# Substitutions in an antibody Fv designed against HPr

The target was the phosphocarrier protein HPr from a Deltaproteobacteria bacterium. The site lay mainly on its helices, extending to a nearby strand and the acidic C-terminal loop.

Target sequence: MIVEETFEIVNEKGMHARAAGKVVALAKQFESEIYLIKDGNAVDAKSILEMMTLAAAKGSKVTVRAEGRDAQTAVAAIGAVIEDKFGEEA

Starting Fv: VH: EVQLQQSGAELVRPGASVKLSCTTSGFTFTDYNIHWVKQRPEQGLEWIGRLDPYDLDTKYDPKFQGKATITVDTSSNTAYLHLSSLTSEDTAVYYCDGDNYLLMRSYWGPGTSVTVSS VL: DIVMTQSPSSLTVTTGEKVTMTCKSSQSLLLIQSKANYLTWYQQKPGQSPKLLIYWGSFRASGVPDRFTGSGSGTDFTLSISGVQAEDLAVYYCQNKGRNSNTFGAGTKLELK

In silico complex, binder last:
């Protein structure tokens, strides 16, 4: 099963190191392969090194793509983290 | 192995203050909010507040403003709940909850019993 | 502030039955894009600390048996237990666990016949 959804980055600092670390930690809890895609560039959501290259600022659109039996749950969970500003106030 | 250990039972007089502790291990302290929750005998759960150890941001339920203060010592991975001007209404078990809802994780301590008696 | 209303306050059932309990919030808990909700369910067995069952309205926590199902969205949420077992004797609490508001419902007590 492949699931793909696009989310807008809404926190002031965007996908910086702490935010990326939260996504990596969450993604590792899922069996699915998970990628974040921005401007045609795909990074492995389970790799902190690749995630740090994404550089998604506030207002950027990021597509979350997952493939596996838990793909729907994985995309929803990562989308929730993005929409909740990675737990940041602003 | 994740563990939250809470300080021992307190028997205190009205008007006094108490400081409860919650020491965590088995997870990165700054990745988890520390919530404090009150439960009176045979009653439900009441949220007191939480602190984010990363930036020390706090939020409290308005009912506990002026009653409760949450602090941390990051060097010992310990959170504290300070309760002031104690009355019989403060007699309860107080839980700490190490929460990272972004990772779908919530770990609770065993609770600390506080008894306020004249 | 957000009020969480649980019903019923108590249930008495026989092992093997399906149990359904509800939690209503005074304001929507929905994250519109992800469709997750700021709604958490806990189980508190007698003499024990609360234990996480469900995050974001429907995401079962690790180690929770699949007989526990969280559902609903927005303001109306349901916890279901298919085939209740003796160890499910507990009080079940919902909580609005959002970044700006945190409130518990009053709980639903599950008793076995």
């Amino acid at each position: 099963m492949i699931v793909e959804e696009t989310f807008e980055i809404v926190n002031e600092k965007g996908m910086h190191a702490r935010a990326a670390g939260k996504v990596v930690a969450l993604a590792k809890q899922f069996e699915s392969e998970i990628y974040l895609i921005k401007d045609g560039n795909a990074v492995d959501a389970k790799s902190i090194l690749e995630m740090m290259t994404l550089a998604a600022a506030k207002g950027s659109k990021v597509t979350v793509r997952a493939e596996g039996r838990d793909a729907q749950t994985a995309v929803a969970a990562i989308g929730a983290v993005i929409e909740d500003k990675f737990g940041e106030e602003a | 192995e994740v563990q939250l250990q809470q300080s021992g039972a307190e028997l205190v007089r009205p008007g006094a203050s108490v400081k409860l502790s919650c020491t965590t291990s088995g997870f990165t302290f700054t990745d988890y909010n520390i919530h404090w929750v009150k439960q009176r005998p045979e009653q439900g759960l009441e949220w007191i507040g939480r602190l984010d150890p990363y930036d020390l941001d706090t939020k409290y339920d308005p009912k506990f403003q002026g009653k409760a203060t949450i602090t941390v010592d990051t060097s010992s991975n310990t959170a504290y709940l300070h309760l002031s001007s104690l009355t019989s209404e403060d007699t309860a078990v107080y839980y700490c909850d190490g929460d990272n809802y972004l990772l779908m994780r919530s770990y609770w301590g065993p609770g600390t019993s506080v008894t306020v008696s004249s | 502030d957000i009020v969480m209303t649980q019903s019923p306050s108590s249930l008495t059932v026989t092992t093997g039955e399906k149990v359904t309990m509800t939690c209503k919030s005074s304001q929507s808990l929905l994250l519109i894009q992800s469709k997750a909700n700021y709604l958490t369910w806990y189980q508190q067995k007698p003499g024990q600390s609360p234990k996480l069952l469900i995050y974001w309205g429907s995401f079962r926590a690790s180690g929770v048996p699949d007989r526990f199902t969280g559902s609903g969205s927005g303001t109306d949420f349901t916890l279901s237990i298919s085939g209740v077992q003796a160890e499910d004797l507990a009080v079940y609490y919902c909580q609005n666990k959002g970044r700006n508001s945190n409130t518990f419902g009053a709980g639903t007590k599950l008793e076995l016949k």

All structures, and all verdicts on binding, were computed rather than measured. Binder residues are marked HC (heavy chain) or LC (light chain), and unmarked residues belong to HPr. Numbering is sequential along each chain.

In the starting model, CDR-L1 gripped E83, while LC Y38 and LC R99 converged on D84. CDR-H3 covered a largely nonpolar patch including L26, V81 and F86, and CDR-H2 paired charges with R18 and E89. Each variant was built on, and compared with, the best design so far, called the incumbent.

## HC Y101Q and LC S34G

HC Y101Q with LC S34G gave a much poorer predicted binder. In CDR-H3, glutamine traded the tyrosine's contacts with D84 for hydrogen bonds to R18 and K22, and the neighbouring leucines lost packing on A25, L26 and F86. In CDR-L1, glycine kept the backbone hydrogen bond to E83 but lost serine's side-chain bond and its fit against G79 and A80. Either substitution could have been responsible.

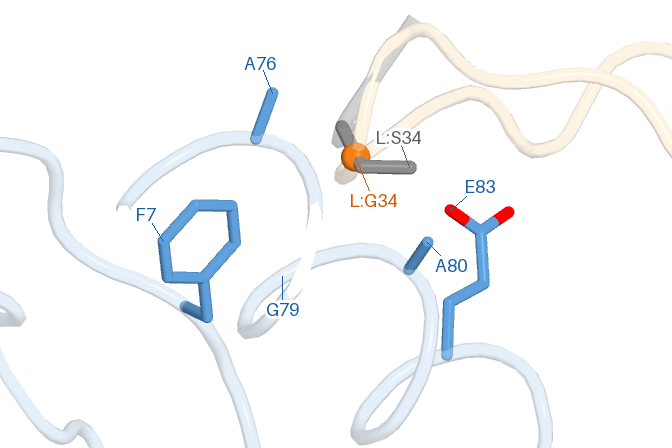
LC S34G near G79, A80 and E83, with the old side chain gray, the new residue orange and HPr residues blue. The close-ups each come from a single predicted structure, whose polar contacts are dashed; the text counts only contacts that most of the models share.

## HC L102R, HC R105Y, LC S34I and LC R99S

Together, HC L102R, HC R105Y, LC S34I and LC R99S were predicted to impair binding severely. No reliable pose emerged. HC R105 had only grazed Q29, so likelier causes were a charge replacing the leucine against V81 and F86, crowding at LC 34, or removal of the CDR-L3 salt bridge to D84.

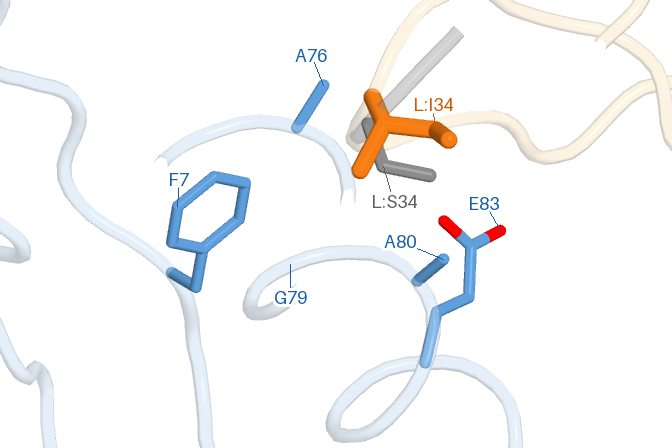
LC S34I beside G79, A80 and E83.

## HC Y54W and HC R105L

The variant carrying HC Y54W and HC R105L was inferior by the score. Tryptophan in CDR-H2 lay against R18 just as tyrosine had, and leucine in CDR-H3 lost the marginal contact with Q29. These small differences did not explain the decline.

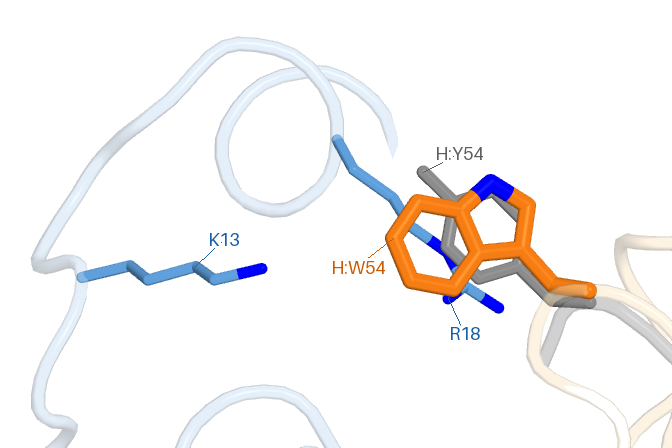
HC Y54W with K13 and R18.

## LC R99E

LC R99E alone was predicted to impair binding. The arginine had formed a salt bridge with D84 and a hydrogen bond to the E88 backbone. Glutamate made neither and sat close to E89, which also lost its salt bridge with HC R50. This acidic stretch of HPr probably repelled the added carboxylate.

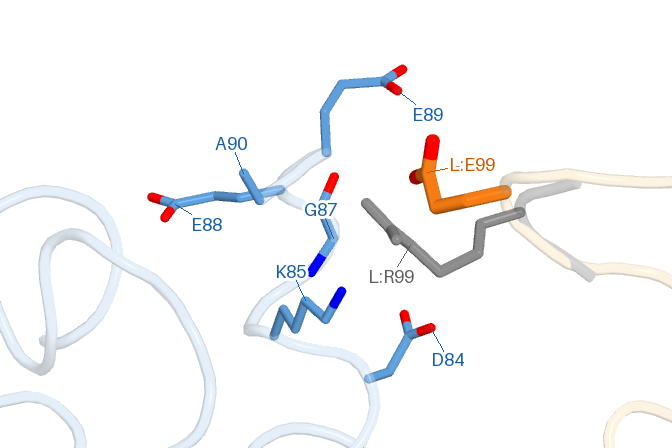
LC R99E among D84, K85, E88 and E89.

## HC D52Q and LC Q33Y

HC D52Q with LC Q33Y left predicted binding about the same, and the incumbent stayed. The CDR-H2 salt bridge to R18 disappeared. In CDR-L1, tyrosine kept the contacts with E83 but no longer rested on F7. Either the lost contacts mattered little here or the substitutions offset each other.

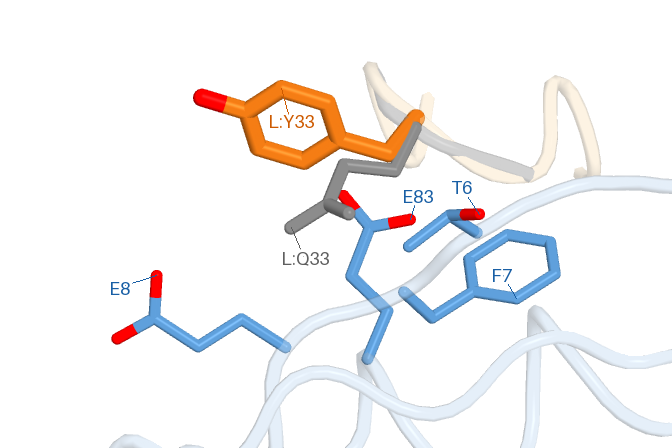
LC Q33Y near F7, E8 and E83.

## HC Y101T

HC Y101T produced a better predicted binder and became the incumbent. Tyrosine had packed against D84 and hydrogen-bonded to it, whereas threonine scarcely reached it. Lost contacts do not explain a gain, but the smaller residue may have eased the fit of CDR-H3 beside an aspartate already served by the light chain.

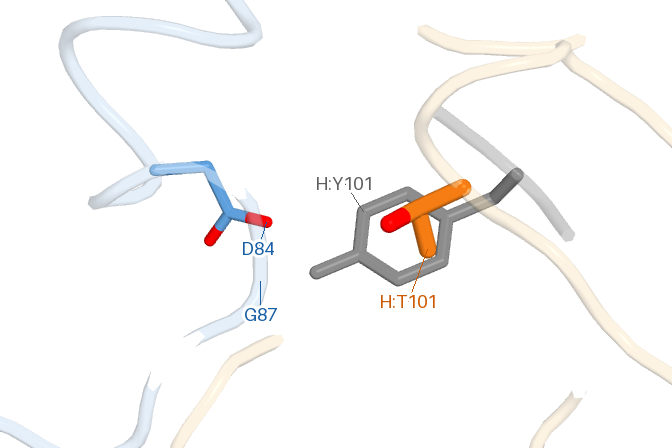
HC Y101T with D84 and G87.

## HC T101S, HC L102M, LC S34K and LC R99Y

Combining HC T101S, HC L102M, LC S34K and LC R99Y made a variant far inferior by the score. It could not be placed on HPr with confidence. The heavy-chain changes were fairly conservative, so suspicion fell on the long lysine at LC 34 and the loss of LC R99. In the incumbent, that arginine paired with D84 and bonded to the backbone of D84, E88 and E89.

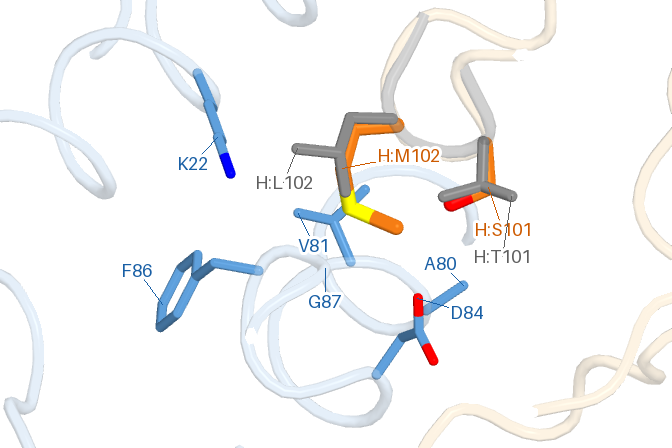
HC L102M and HC T101S laid onto the earlier design's pose, near K22, V81, D84 and F86.

## HC K59Q, HC L103R, LC S34N and LC W56L

HC K59Q, HC L103R, LC S34N and LC W56L jointly gave a far poorer predicted binder. Its pose was uncertain. The replaced residues had supplied, respectively, a salt bridge to E89, packing on A25 and L26, hydrogen bonds to E83, and CDR-L2 packing on A80 and D84. With so much disturbed, no single cause could be identified.

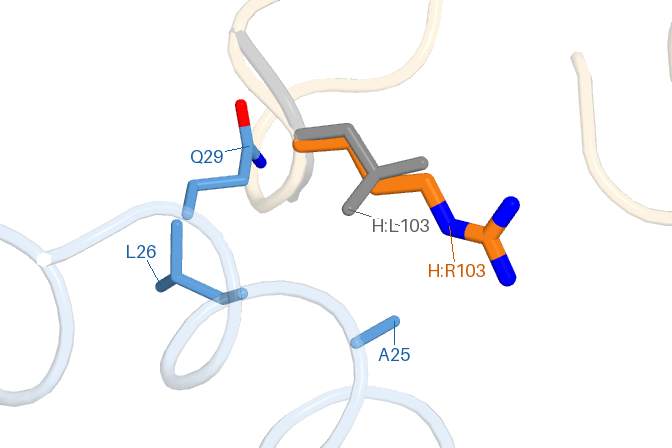
HC L103R superimposed on the earlier design's pose, with A25, L26 and Q29.

## LC S34K and LC F59P

LC S34K plus LC F59P was predicted to impair binding greatly. The model offered no dependable pose. Lysine may have been too large for the space against G79 and A80. Proline removed the CDR-L2 ring that had covered T73, A76 and A77, and may also have distorted the loop.

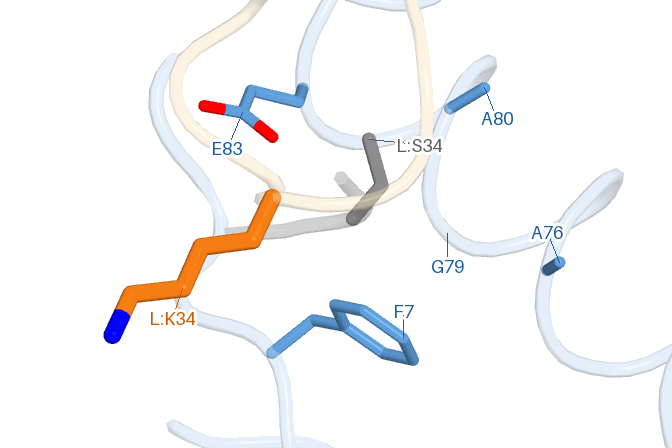
LC S34K overlaid on the earlier design's pose, beside G79, A80 and E83.

## HC K59H and LC R99E

With HC K59H and LC R99E, the design was far inferior by the score. Histidine in CDR-H2 replaced the salt bridge to E89 with a hydrogen bond and packing. Glutamate lost the arginine's whole network and only brushed E89. Both took positive charge away from the acidic loop, a plausible reason for the drop.

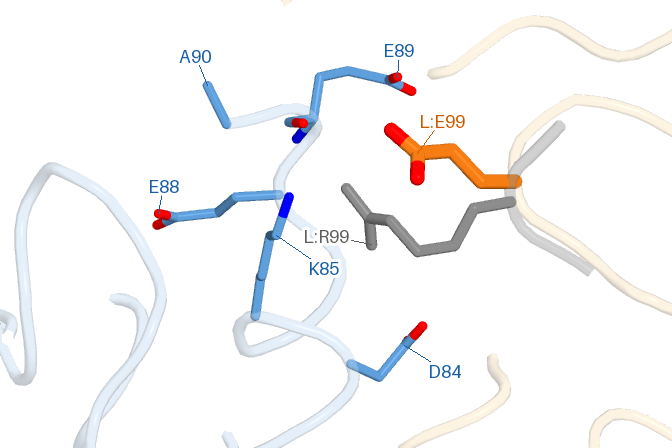
LC R99E with D84, K85, E88 and E89.

## LC S34Y

LC S34Y by itself yielded a much poorer predicted binder. No trustworthy pose remained, as in every earlier variant that enlarged this serine, but here the substitution was isolated. Serine had nestled against G79 and A80 while bonding to E83, and that close approach to the helix probably left no room for a ring.

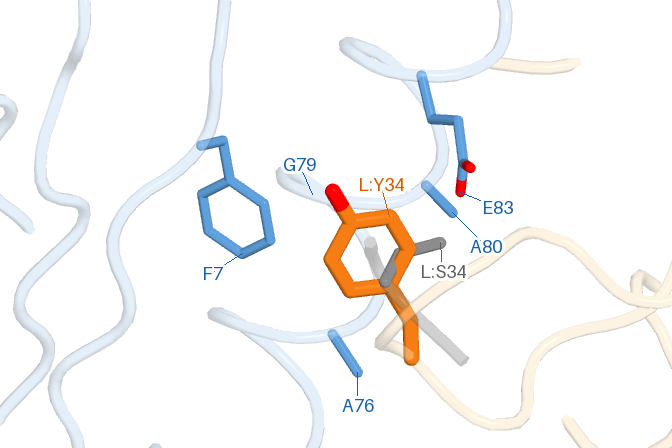
LC S34Y near A76, G79, A80 and E83.

## LC Q33N

LC Q33N proved inferior by the score. In the incumbent, glutamine reached the HPr strand, packing on F7 and E8 and bonding to the E8 backbone. Asparagine, one methylene shorter, gave these up for another hydrogen bond to E83. Reduced reach may have been the cost, although tyrosine had lost F7 without a net penalty in an earlier, paired variant.

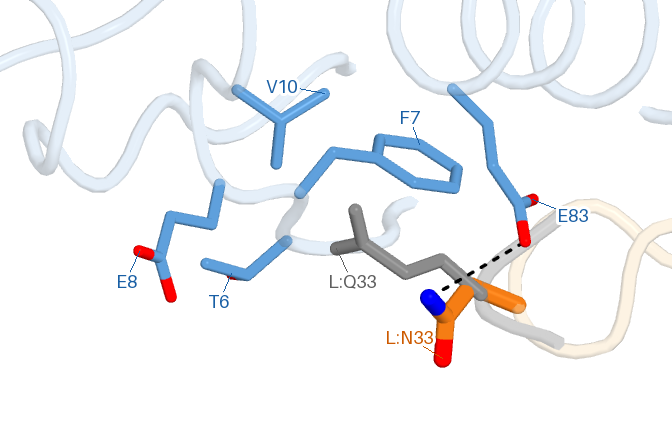
LC Q33N with F7, E8 and E83.

## HC L102H and LC Q33K

HC L102H and LC Q33K together were predicted to improve binding, and both were carried forward. Histidine lost leucine's contact with K22 but stayed against V81 and F86 and added a hydrogen bond to D84. Its polar ring seemed suited to this border between nonpolar and acidic surface. Lysine released E8 while retaining F7 and E83. Elsewhere, R18 exchanged a hydrogen bond with the HC T30 backbone for a salt bridge with HC D52. Neither substitution was tested alone.

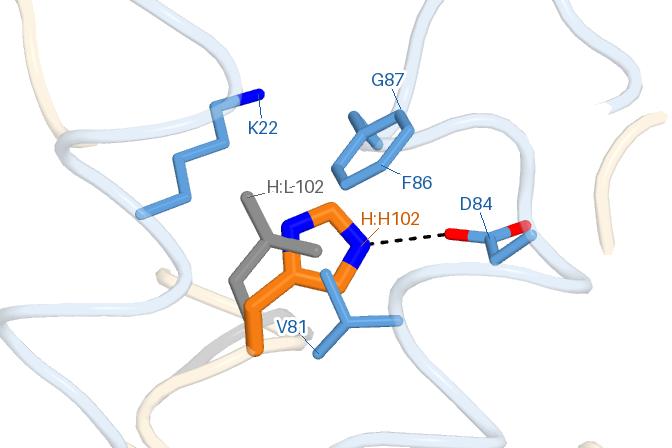
HC L102H among K22, V81, D84 and F86.

## HC Y54F and LC Y38F

HC Y54F with LC Y38F made a far poorer predicted binder. Each removed only a hydroxyl, and the rings still lay against R18 and D84, respectively. However, the CDR-L1 hydrogen bond to D84 vanished, as did the bonds from LC R99 to the E88 and E89 backbone. This suggested, without isolating it, that the LC Y38 hydroxyl supported a wider polar network.

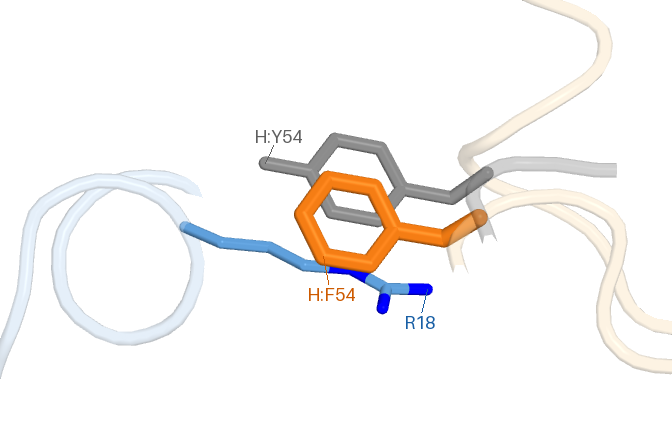
HC Y54F beside R18.

## HC T101Y and LC A36L

HC T101Y combined with LC A36L was predicted to impair binding sharply. The restored tyrosine settled against K22, V81 and F86 instead of D84, and HC L103 lost its packing on A25 and L26. In CDR-L1, leucine reached A76, whereas alanine had only skimmed A80. Given the earlier gain from threonine, the rearranged CDR-H3 was the likelier cause.

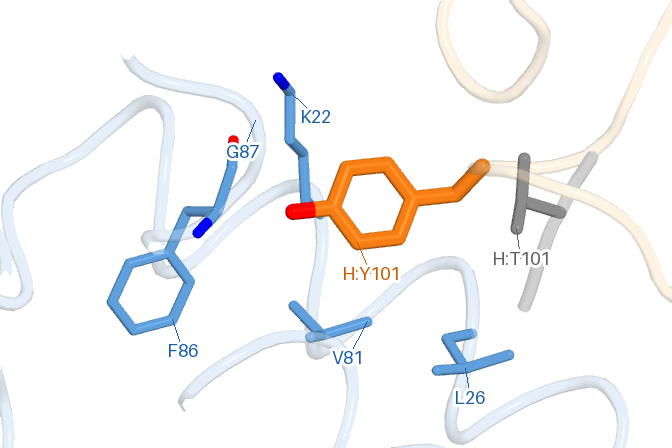
HC T101Y near K22, V81 and F86, with the old binder laid onto the new pose.

## HC L56G, LC I32E, LC A36L and LC F59L

The set HC L56G, LC I32E, LC A36L and LC F59L was superior by the score, and all four entered the incumbent. LC L36 and LC S34 now packed against A76, while the smaller LC L59 kept T73 but withdrew from A76 and A77. LC E32 preserved the backbone bond to E83, and HC 56 in CDR-H2 had no stable contact before or after. Redistributed packing along the helix may have helped, but the credit could not be divided.

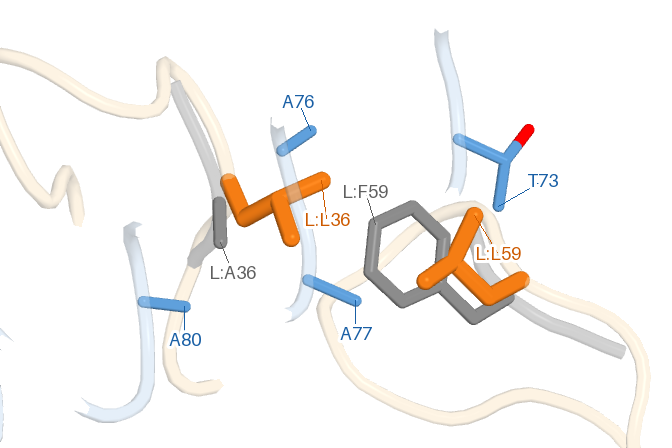
LC F59L and LC A36L along T73, A76, A77 and A80.

## HC K59R and LC L36I

HC K59R with LC L36I gave a poorer predicted binder. Arginine kept the E89 salt bridge and added a bond to the G87 backbone, and isoleucine still touched A76. The pose shifted, however: CDR-H2 gained contacts with G21 and K22, while HC H102 lost D84 and F86. Those losses may have outweighed the gains.

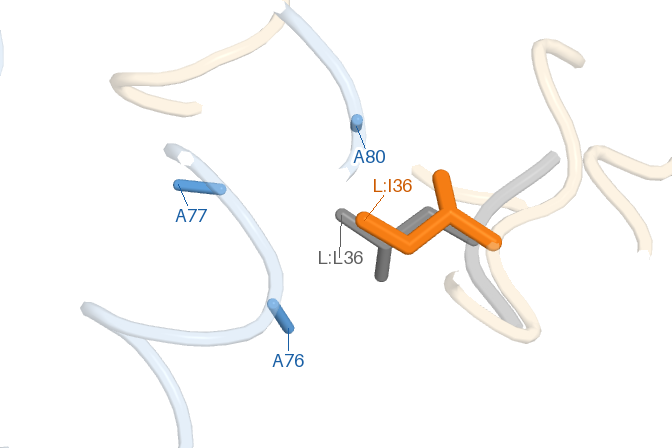
LC L36I with A76, A77 and A80.

## LC L31Y

LC L31Y alone was predicted to impair binding severely. The CDR-L1 leucine had fitted against A80 and E83, and with tyrosine no reliable pose was found. The larger, rigid side chain probably kept the loop from seating on the helix.

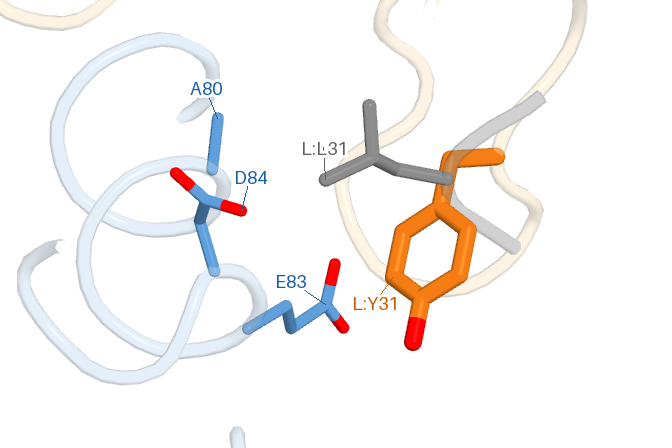
LC L31Y near A80, E83 and D84.

## The final design

The best design carried HC L56G, HC Y101T, HC L102H, LC I32E, LC Q33K, LC A36L and LC F59L. It was a far better predicted binder than the starting Fv, with a confidently modelled interface.

Final Fv: VH: EVQLQQSGAELVRPGASVKLSCTTSGFTFTDYNIHWVKQRPEQGLEWIGRLDPYDGDTKYDPKFQGKATITVDTSSNTAYLHLSSLTSEDTAVYYCDGDNTHLMRSYWGPGTSVTVSS VL: DIVMTQSPSSLTVTTGEKVTMTCKSSQSLLLEKSKLNYLTWYQQKPGQSPKLLIYWGSLRASGVPDRFTGSGSGTDFTLSISGVQAEDLAVYYCQNKGRNSNTFGAGTKLELK

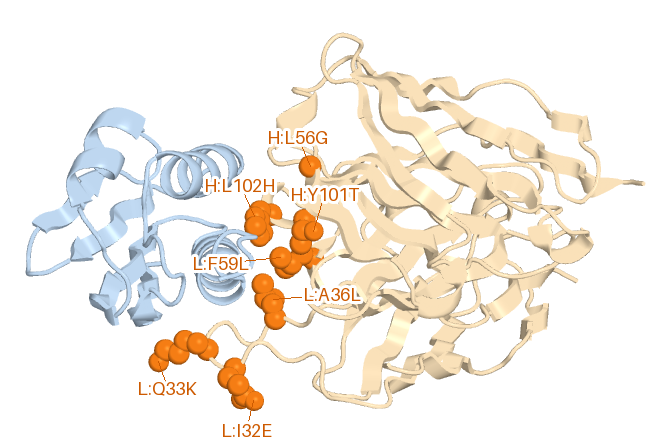
The final complex, with HPr pale blue, the Fv pale orange and the side chains that differ from the start as orange spheres.

## What HPr wants from a binder

The predictions favored CDR-L1 seated closely on the helix, with the backbone of LC 32 to 34 bonding to E83. That meant a small serine at LC 34 and leucine at LC 31, as tyrosine at either was very costly. LC 33 suited a long, flexible side chain, and its final lysine lay on F7 and formed a salt bridge with E5. LC L36, LC W56 and LC L59 supplied nonpolar cover for A76, A80 and T73.

From D84 to E89, the models preferred hydrogen-bond donors and positive charge: arginine at LC 99 and, on evidence from combined substitutions, tyrosine at LC 38 and lysine at HC 59. In CDR-H3, they favored threonine over tyrosine at HC 101, with HC H102 spanning V81, F86 and D84, and HC L103 covering A25 and L26.

By these predictions, the changes to avoid were added bulk at LC 31 or LC 34, an acid at LC 99, shortening LC 33 to asparagine, and probably removing the LC Y38 hydroxyl or pulling CDR-H3 off its nonpolar patch.